The site on this target poses a mixed chemical problem: aromatic and aliphatic side chains, which favor burial, lie among arginines and an aspartate, which need water or a polar partner. A binder must cover the first kind without stranding the second. The target is the addiction module toxin RelE from an Acidobacteriota bacterium, and the binder is an antibody Fv. All structures and binding outcomes here are computed predictions, not measurements.

Target sequence: MLEVMKYKQTIQDAASECGCRFQSVSEAQTGNGWKRYRVEYQKDSGRRERIFIYLFDKSTDASVKDDVVRGIRYQEELSQQIAAAVAESA

Starting design: VH: QVQLVESGGGLVKPGGSLRLSCAASGFTFSRSWMNWVRQAPGKGLEWVGRIFTERGGGTTDHAAPVKGRFAISRDDSENTLYLQMNSLKTEDTAVYYCTTGPGEYFASVSPLKDVWGQGTMVTVSS VL: DIQMTQSPSSLSASVGDRVTITCRAGQSIDYFLNWYQQKPGKAPKLLIYAASNLQSGVPSRFSGSGSGTDFTLTISSLQREDFATYYCQQLNFNRSFGGGTKVEIK

Predicted complex (target, then binder):
Amino acid sequence: MLEVMKYKQTIQDAASECGCRFQSVSEAQTGNGWKRYRVEYQKDSGRRERIFIYLFDKSTDASVKDDVVRGIRYQEELSQQIAAAVAESA
Amino acid sequence: QVQLVESGGGLVKPGGSLRLSCAASGFTFSRSWMNWVRQAPGKGLEWVGRIFTERGGGTTDHAAPVKGRFAISRDDSENTLYLQMNSLKTEDTAVYYCTTGPGEYFASVSPLKDVWGQGTMVTVSS
Amino acid sequence: DIQMTQSPSSLSASVGDRVTITCRAGQSIDYFLNWYQQKPGKAPKLLIYAASNLQSGVPSRFSGSGSGTDFTLTISSLQREDFATYYCQQLNFNRSFGGGTKVEIK
């Protein structure tokens, strides 16, 4: 069982706050005092995206929630910028 | 608006020590991961190390050539990043940059903003 | 540390040429790869992050592709301001850089 799964409900709630639905999480990398996880989520359109979050010894539900919310919002802003640039050039 | 300014470079003899500083402004420094990158004269870029935030326990990672000799620290109350360099070698001669680096501000690997300082020169010579 | 092999180390090209620069990682780095441009006496500037995403304010003639171990930066029509040195950087672990590619005017 992945260590991050103790935060499963927190991750699900954070995604919901962003208007997204949590799909899955997998371990991406391990380093000195940290593990990085790939978090997949689904948008209302049905399109899937992912973010990466880090888990540290000091991680809490509050810090994990903040990381997921900020990560999703950043990823969605970027997706909108790319879509706008493609539409302008077409 | 985001600015990074390195200082503390200079000439030092092999085996000596030097402490670099990086003053940050225009962003929430305490929530940002920070990196040091160096570039020897006429050579390529070389990553030196990274420090996480207090939430990450202030843990650090270093490139193999400097591990055990260099130490990265931060003072969030002063918005300042440090690089303590000990047991310096001539191959440590380089311009040293501090940078937020891509993916360092958020839990995602995507950069919020890529900001580099102007660099500070360290020369290790007899 | 992950070895990053960047090629070519230098190239000469004319304005309007299509330029292709490659990086190979010694092991899979997924899409954790950035491309940087550096001009003499200046700090590097991020061009491409996560292998293929164009940084804000970077001209659309720049593009990145690849995943896993093989990555490419392409400049579709080289401009005078594009003569610089280009670096890839892996971010999957110890964040190492490639050796650089100097793009010179022919």

Binder residues carry H: or L: for the heavy or light chain, and target residues have no prefix. Numbering runs sequentially along each chain, following no antibody scheme.

The first mutant is H:Gly56Glu + L:Phe93Ile. The glycine, in CDR-H2, grazes Phe56, and the phenylalanine, in CDR-L3, rests on Gln29. The pair is predicted to improve binding, and both mutations are kept. H:Glu56 now lies against Phe56, while L:Ile93 preserves the Gln29 contact. The added packing may explain the gain, though neither mutation is tested alone.

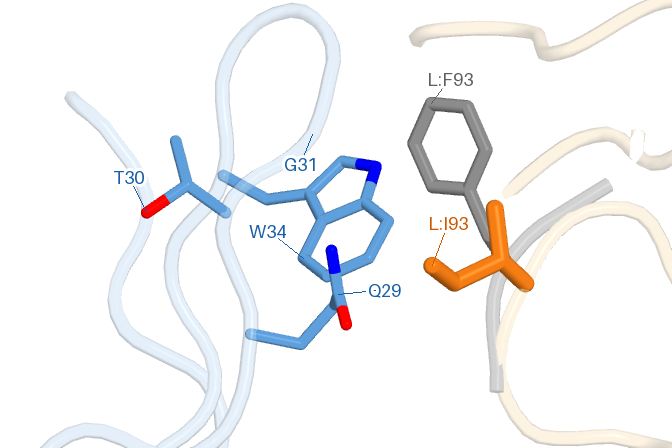
L:Phe93Ile near Gln29 and Trp34, with the old side chain gray, the new one orange and target residues blue. Each close-up shows one of several predicted models, with close polar atoms joined by dashes; the text goes by what most predictions agree on, which may be fewer bonds.

L:Tyr31Asp + L:Tyr49Trp replaces a CDR-L1 tyrosine lying on Arg50 and a framework tyrosine lying on Leu78. This mutant is expected to engage the target about as tightly as the best design so far, which stays. The aspartate forms a salt bridge with Arg50, and the tryptophan spans Tyr74 and Leu78. The cost of desolvating the charges may offset these contacts.

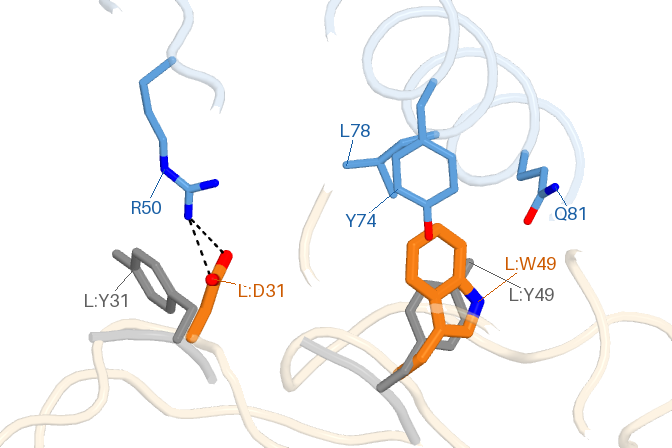
L:Tyr31Asp and L:Tyr49Trp with Arg50, Tyr74 and Leu78.

H:Phe106Tyr + H:Ala107Ser + L:Asn53Ile alters a CDR-H3 ring now on Phe52, a neighbor skimming Phe52, Asp67 and Gly71, and a CDR-L2 residue just reaching Ile82. The mutant is expected to roughly equal the best design so far and is dropped. Both heavy-chain positions lose steady contact, while the isoleucine settles on Leu78, Gln81 and Ile82, so loss and gain may cancel.

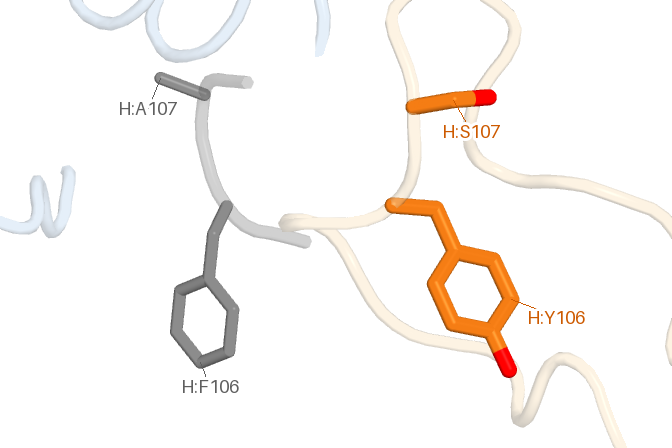
H:Phe106Tyr and H:Ala107Ser, with the old binder laid onto the new pose and no target residue close enough to draw.

In H:Val109Ser + L:Tyr31Arg, the CDR-H3 valine has no steady partner and the tyrosine lies on Arg50. The predicted interface is stronger, and both mutations are carried forward. The new residues make only glancing contacts, serine with Arg70 and arginine with Arg50 and Ile82. The benefit may be indirect, since H:Asp61 gains packing against Trp34 and L:Ala50 against Leu78.

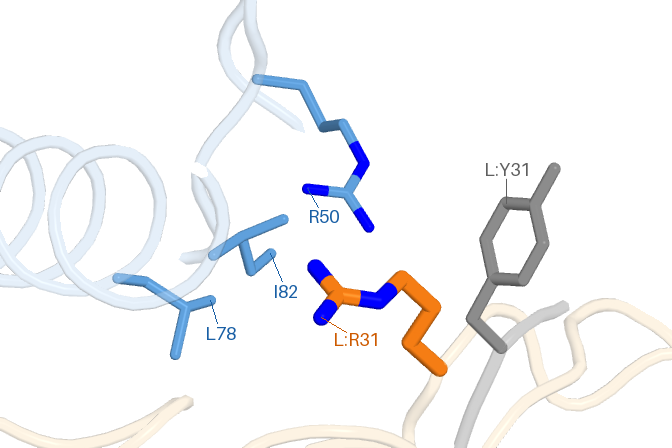
L:Tyr31Arg with Arg50, Leu78 and Ile82.

H:Gly101Thr + L:Ser52Ala changes a CDR-H3 glycine without steady contact and a CDR-L2 serine that brushes Ile82. Predicted association is about as strong as before, and neither is kept. Neither replacement holds a target contact, and H:Phe106 leaves Phe52 at no evident cost.

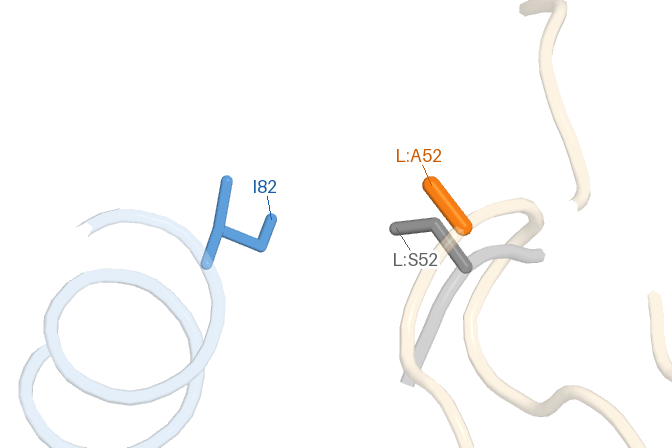
L:Ser52Ala near Ile82.

L:Arg31Ser + L:Ser52Leu replaces two residues at the fringe of Ile82, the arginine also skirting Arg50. The modelled complex holds about as tightly as the best design so far, which stands. L:Ser31 hydrogen-bonds to Arg50, the leucine finds no partner, and L:Ala50 slips off Leu78. Arginine therefore seems dispensable at position 31.

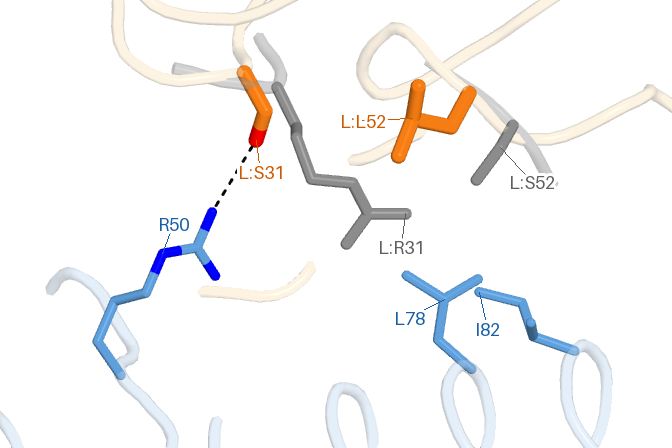
L:Arg31Ser and L:Ser52Leu with Arg50, Leu78 and Ile82.

H:Phe106Tyr + L:Ile93Gly + L:Asn94Pro changes a ring lying on Phe52 and Tyr54, the isoleucine on Gln29, and a CDR-L3 asparagine with no steady partner. Together they improve predicted binding, and all three are adopted. The tyrosine sits on Tyr74, the proline covers Trp34, and the glycine lightly touches Gln29, Arg36 and Tyr54. Elsewhere, H:Glu104 gains packing and a salt bridge with Arg36, and H:Arg50 a hydrogen bond to Tyr54. Backbone hydrogen bonds to Asn32 and Arg36 are lost, as is H:Tyr105 packing on Tyr74. Glycine and proline may reshape CDR-L3 and let the binder reseat, but no single mutation can be credited.

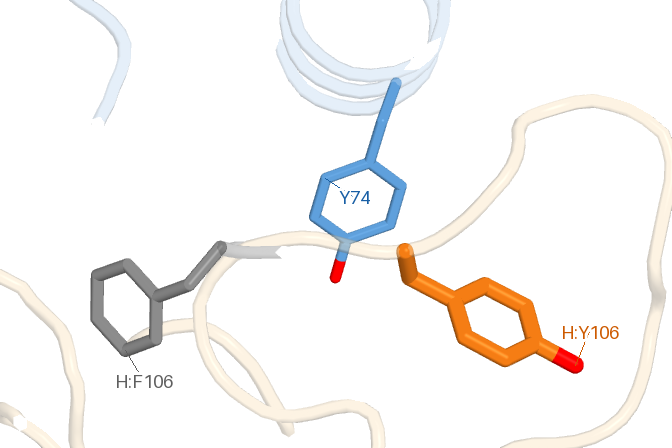
H:Phe106Tyr beside Tyr74, with the old binder laid onto the new pose.

H:Pro111Gly + L:Asn53Ile changes a CDR-H3 proline without steady contact and an asparagine that now touches Leu78 and hydrogen-bonds to Gln81. This mutant is predicted to hold the target about equally well and is set aside. Isoleucine covers Leu78, Gln81 and Ile82, but the hydrogen bond goes and L:Tyr49 leaves Leu78, apparently an even trade.

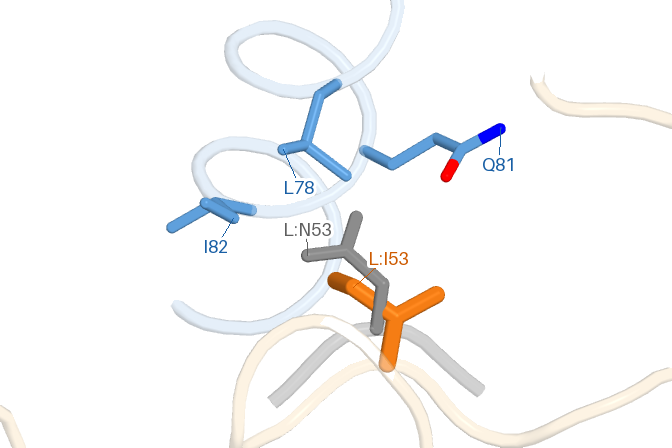
L:Asn53Ile with Leu78, Gln81 and Ile82.

H:Gly101Thr + H:Pro111Gly alters two CDR-H3 residues lacking steady partners. The mutant is expected to match the best design so far and is not retained. Both positions remain unengaged, which probably explains their tolerance, although H:Tyr106 picks up Arg70.

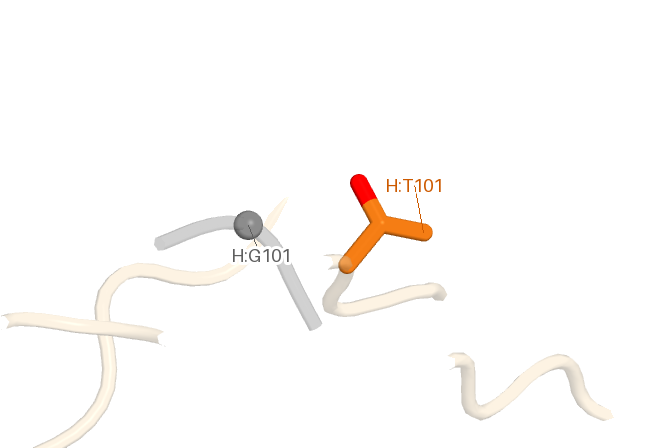
H:Gly101Thr, with the old binder laid onto the new pose and no target residue within drawing range.

In H:Ser108Gly + L:Asp30Glu + L:Arg95Tyr, the serine grazes Arg70, the CDR-L1 aspartate pairs with Arg50, and the arginine has no steady contact. The predicted interface is weaker, and the mutant is discarded. Glutamate bridges both Arg38 and Arg50, glycine skims Asp67 and Arg70, and tyrosine stays unengaged. However, the H:Arg50 hydrogen bond to Tyr54 disappears, along with packing of H:Glu104 on Arg36 and H:Tyr105 on Asp67. An extra salt bridge apparently cannot repay this wider disturbance.

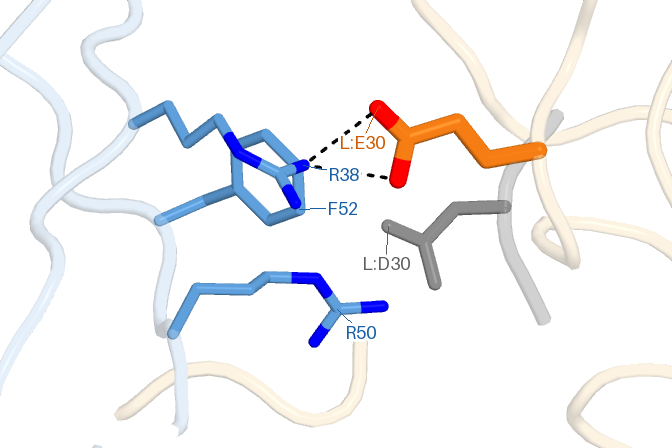
L:Asp30Glu with Arg38, Arg50 and Phe52.

H:Pro111Gly + H:Lys113Gln replaces the unengaged proline and a CDR-H3 lysine that just reaches Tyr74. Predicted association is essentially unchanged, so neither is kept. Neither new residue holds the target, and H:Tyr105 exchanges packing on Asp67 for Tyr74, seemingly without cost.

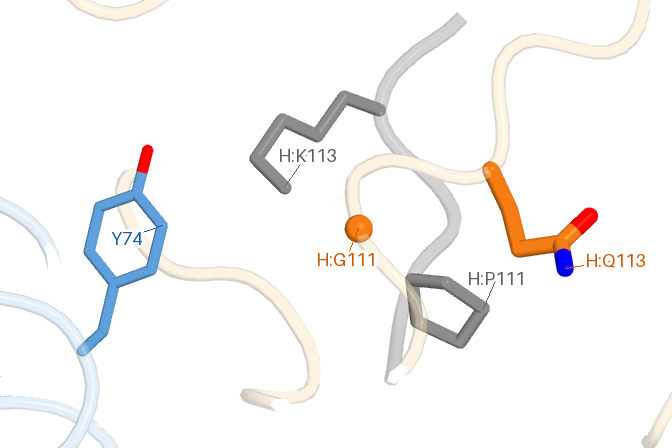
H:Pro111Gly and H:Lys113Gln with Tyr74.

H:Tyr105Phe + L:Tyr49Asn removes two hydrogen-bonding rings: the first bonds to Asp67 and lies on Asp67 and Gly71, and the second bonds to Gln81 and lies on Leu78. The modelled complex is about as tight as the best design so far, which remains. Phenylalanine keeps only Gly71, and asparagine hydrogen-bonds to Tyr74. Neither original hydrogen bond appears essential.

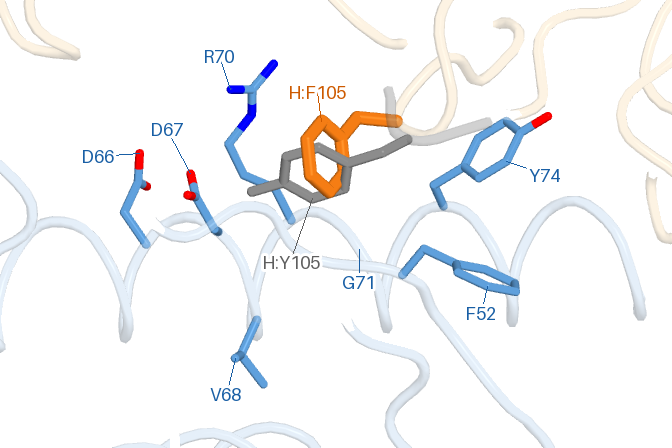
H:Tyr105Phe with Asp67, Gly71 and Tyr74.

H:Tyr105Gly + L:Asn53Ile changes the same ring on Asp67 and Gly71 and the asparagine on Leu78 and Gln81. Predicted binding is little altered, and the pair is dropped. Glycine only skims Gly71 and Tyr74, isoleucine covers Leu78 and Ile82, and H:Glu104, H:Tyr106 and L:Tyr49 each lose packing. The contacts do not explain why so much loss is tolerated.

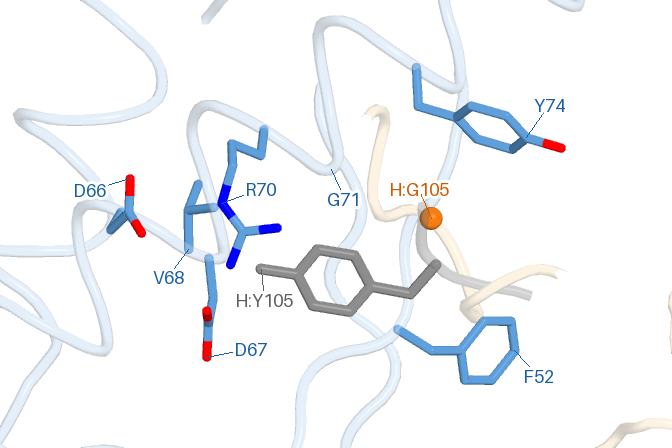
H:Tyr105Gly with Asp67, Gly71 and Tyr74.

H:Phe52Tyr + H:Gly57Ser + H:Tyr105His alters a CDR-H2 ring nestled among Trp34, Tyr54 and Phe56, a glycine grazing Lys58, and the tyrosine on Asp67 and Gly71. The mutant is predicted to engage less tightly and is rejected. H:Tyr52 hydrogen-bonds to Trp34 but loses Tyr54, serine still grazes Lys58, and histidine touches Tyr54 and bonds to Asp67. L:Arg31 also approaches the like-charged Arg50. Since position 105 tolerates even glycine, a hydroxyl disturbing the aromatic cluster is a plausible cause, though unproven.

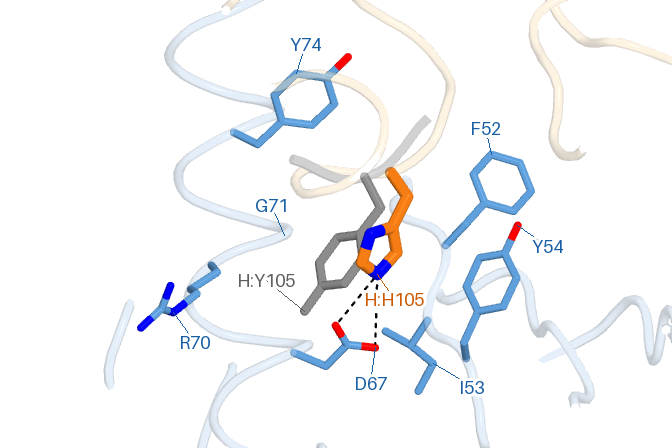
H:Tyr105His with Tyr54, Asp67 and Gly71.

H:Phe52Tyr + H:Thr59Asp + L:Tyr49Leu changes that clustered ring, a CDR-H2 threonine skirting Asn32, Gly33, Trp34 and Phe56, and the tyrosine on Leu78 and Gln81. The mutant is expected to fall far short of the best design so far and is discarded. Its placement is too uncertain to assign contacts. The recurrence of H:Phe52Tyr is suggestive, but a new charge beside the aromatic patch or the leucine could also be responsible.

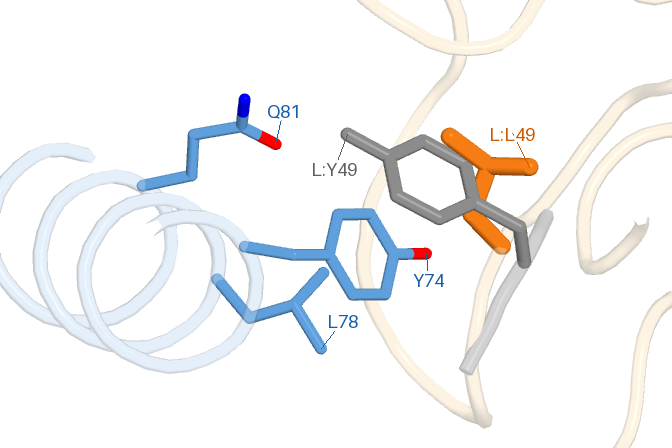
L:Tyr49Leu with Tyr74, Leu78 and Gln81, the mutant laid onto the earlier design's pose.

H:Ser108Gly + H:Pro111Gly replaces the serine grazing Arg70 and the unengaged proline. The predicted interface is about as strong as before, and neither is adopted. The glycines make no steady contact, and L:Asn53 loses its Gln81 hydrogen bond. This tolerance suggests that the earlier decline with H:Ser108Gly involves its light-chain companions.

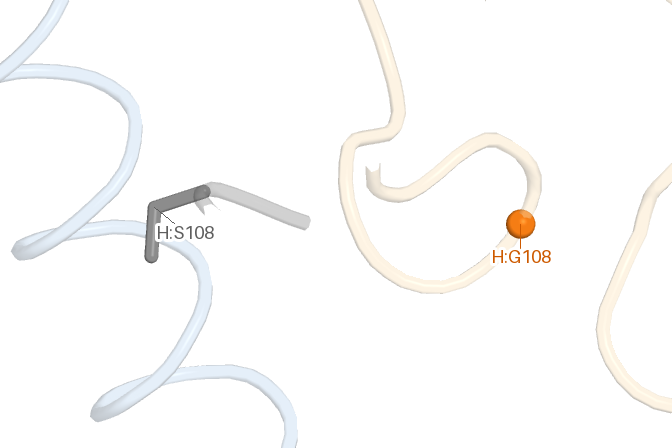
H:Ser108Gly, with the old binder laid onto the new pose and no target residue near enough to draw.

The best design overall is the seventh mutant, which differs from the start by H:Gly56Glu + H:Phe106Tyr + H:Val109Ser + L:Tyr31Arg + L:Phe93Gly + L:Asn94Pro. It is predicted to bind far better than the start, with a confidently modelled interface.

Final design: VH: QVQLVESGGGLVKPGGSLRLSCAASGFTFSRSWMNWVRQAPGKGLEWVGRIFTEREGGTTDHAAPVKGRFAISRDDSENTLYLQMNSLKTEDTAVYYCTTGPGEYYASSSPLKDVWGQGTMVTVSS VL: DIQMTQSPSSLSASVGDRVTITCRAGQSIDRFLNWYQQKPGKAPKLLIYAASNLQSGVPSRFSGSGSGTDFTLTISSLQREDFATYYCQQLNGPRSFGGGTKVEIK

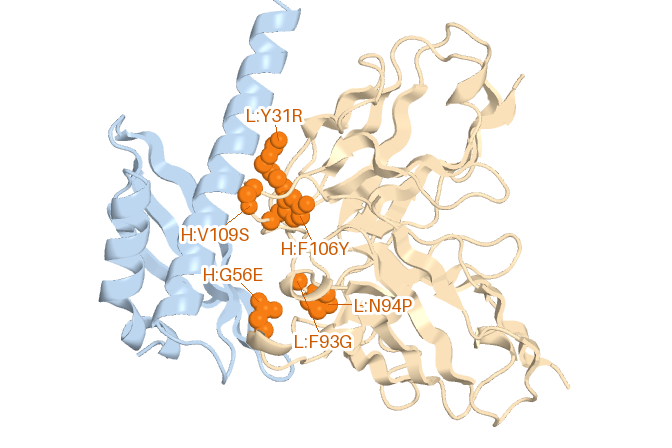
The whole final complex, with the target pale blue, the binder pale orange and side chains differing from the start as orange spheres.

The predictions favor nonpolar cover for Trp34, Tyr54 and Phe56, supplied by phenylalanine at H:52, tryptophan at H:33 and proline at L:94, with the side chain of H:Glu56 also against Phe56. Polar partners surround this cluster: H:Asp61 for Trp34, H:Arg50 for Tyr54, and the carboxylates of H:Glu104 and L:Asp30 for the target's Arg36 and Arg50. L:Phe32 covers Phe52. Along the helix, H:Tyr106 meets Tyr74 and L:Tyr49, L:Ala50 and L:Asn53 meet Leu78, but this flank is forgiving, and extra hydrophobic bulk there brings no predicted gain. The predictions argue against combinations that put a hydroxyl on H:Phe52 or a charge at H:59, and against gaining a peripheral salt bridge at the expense of contacts around Tyr54 and Arg36.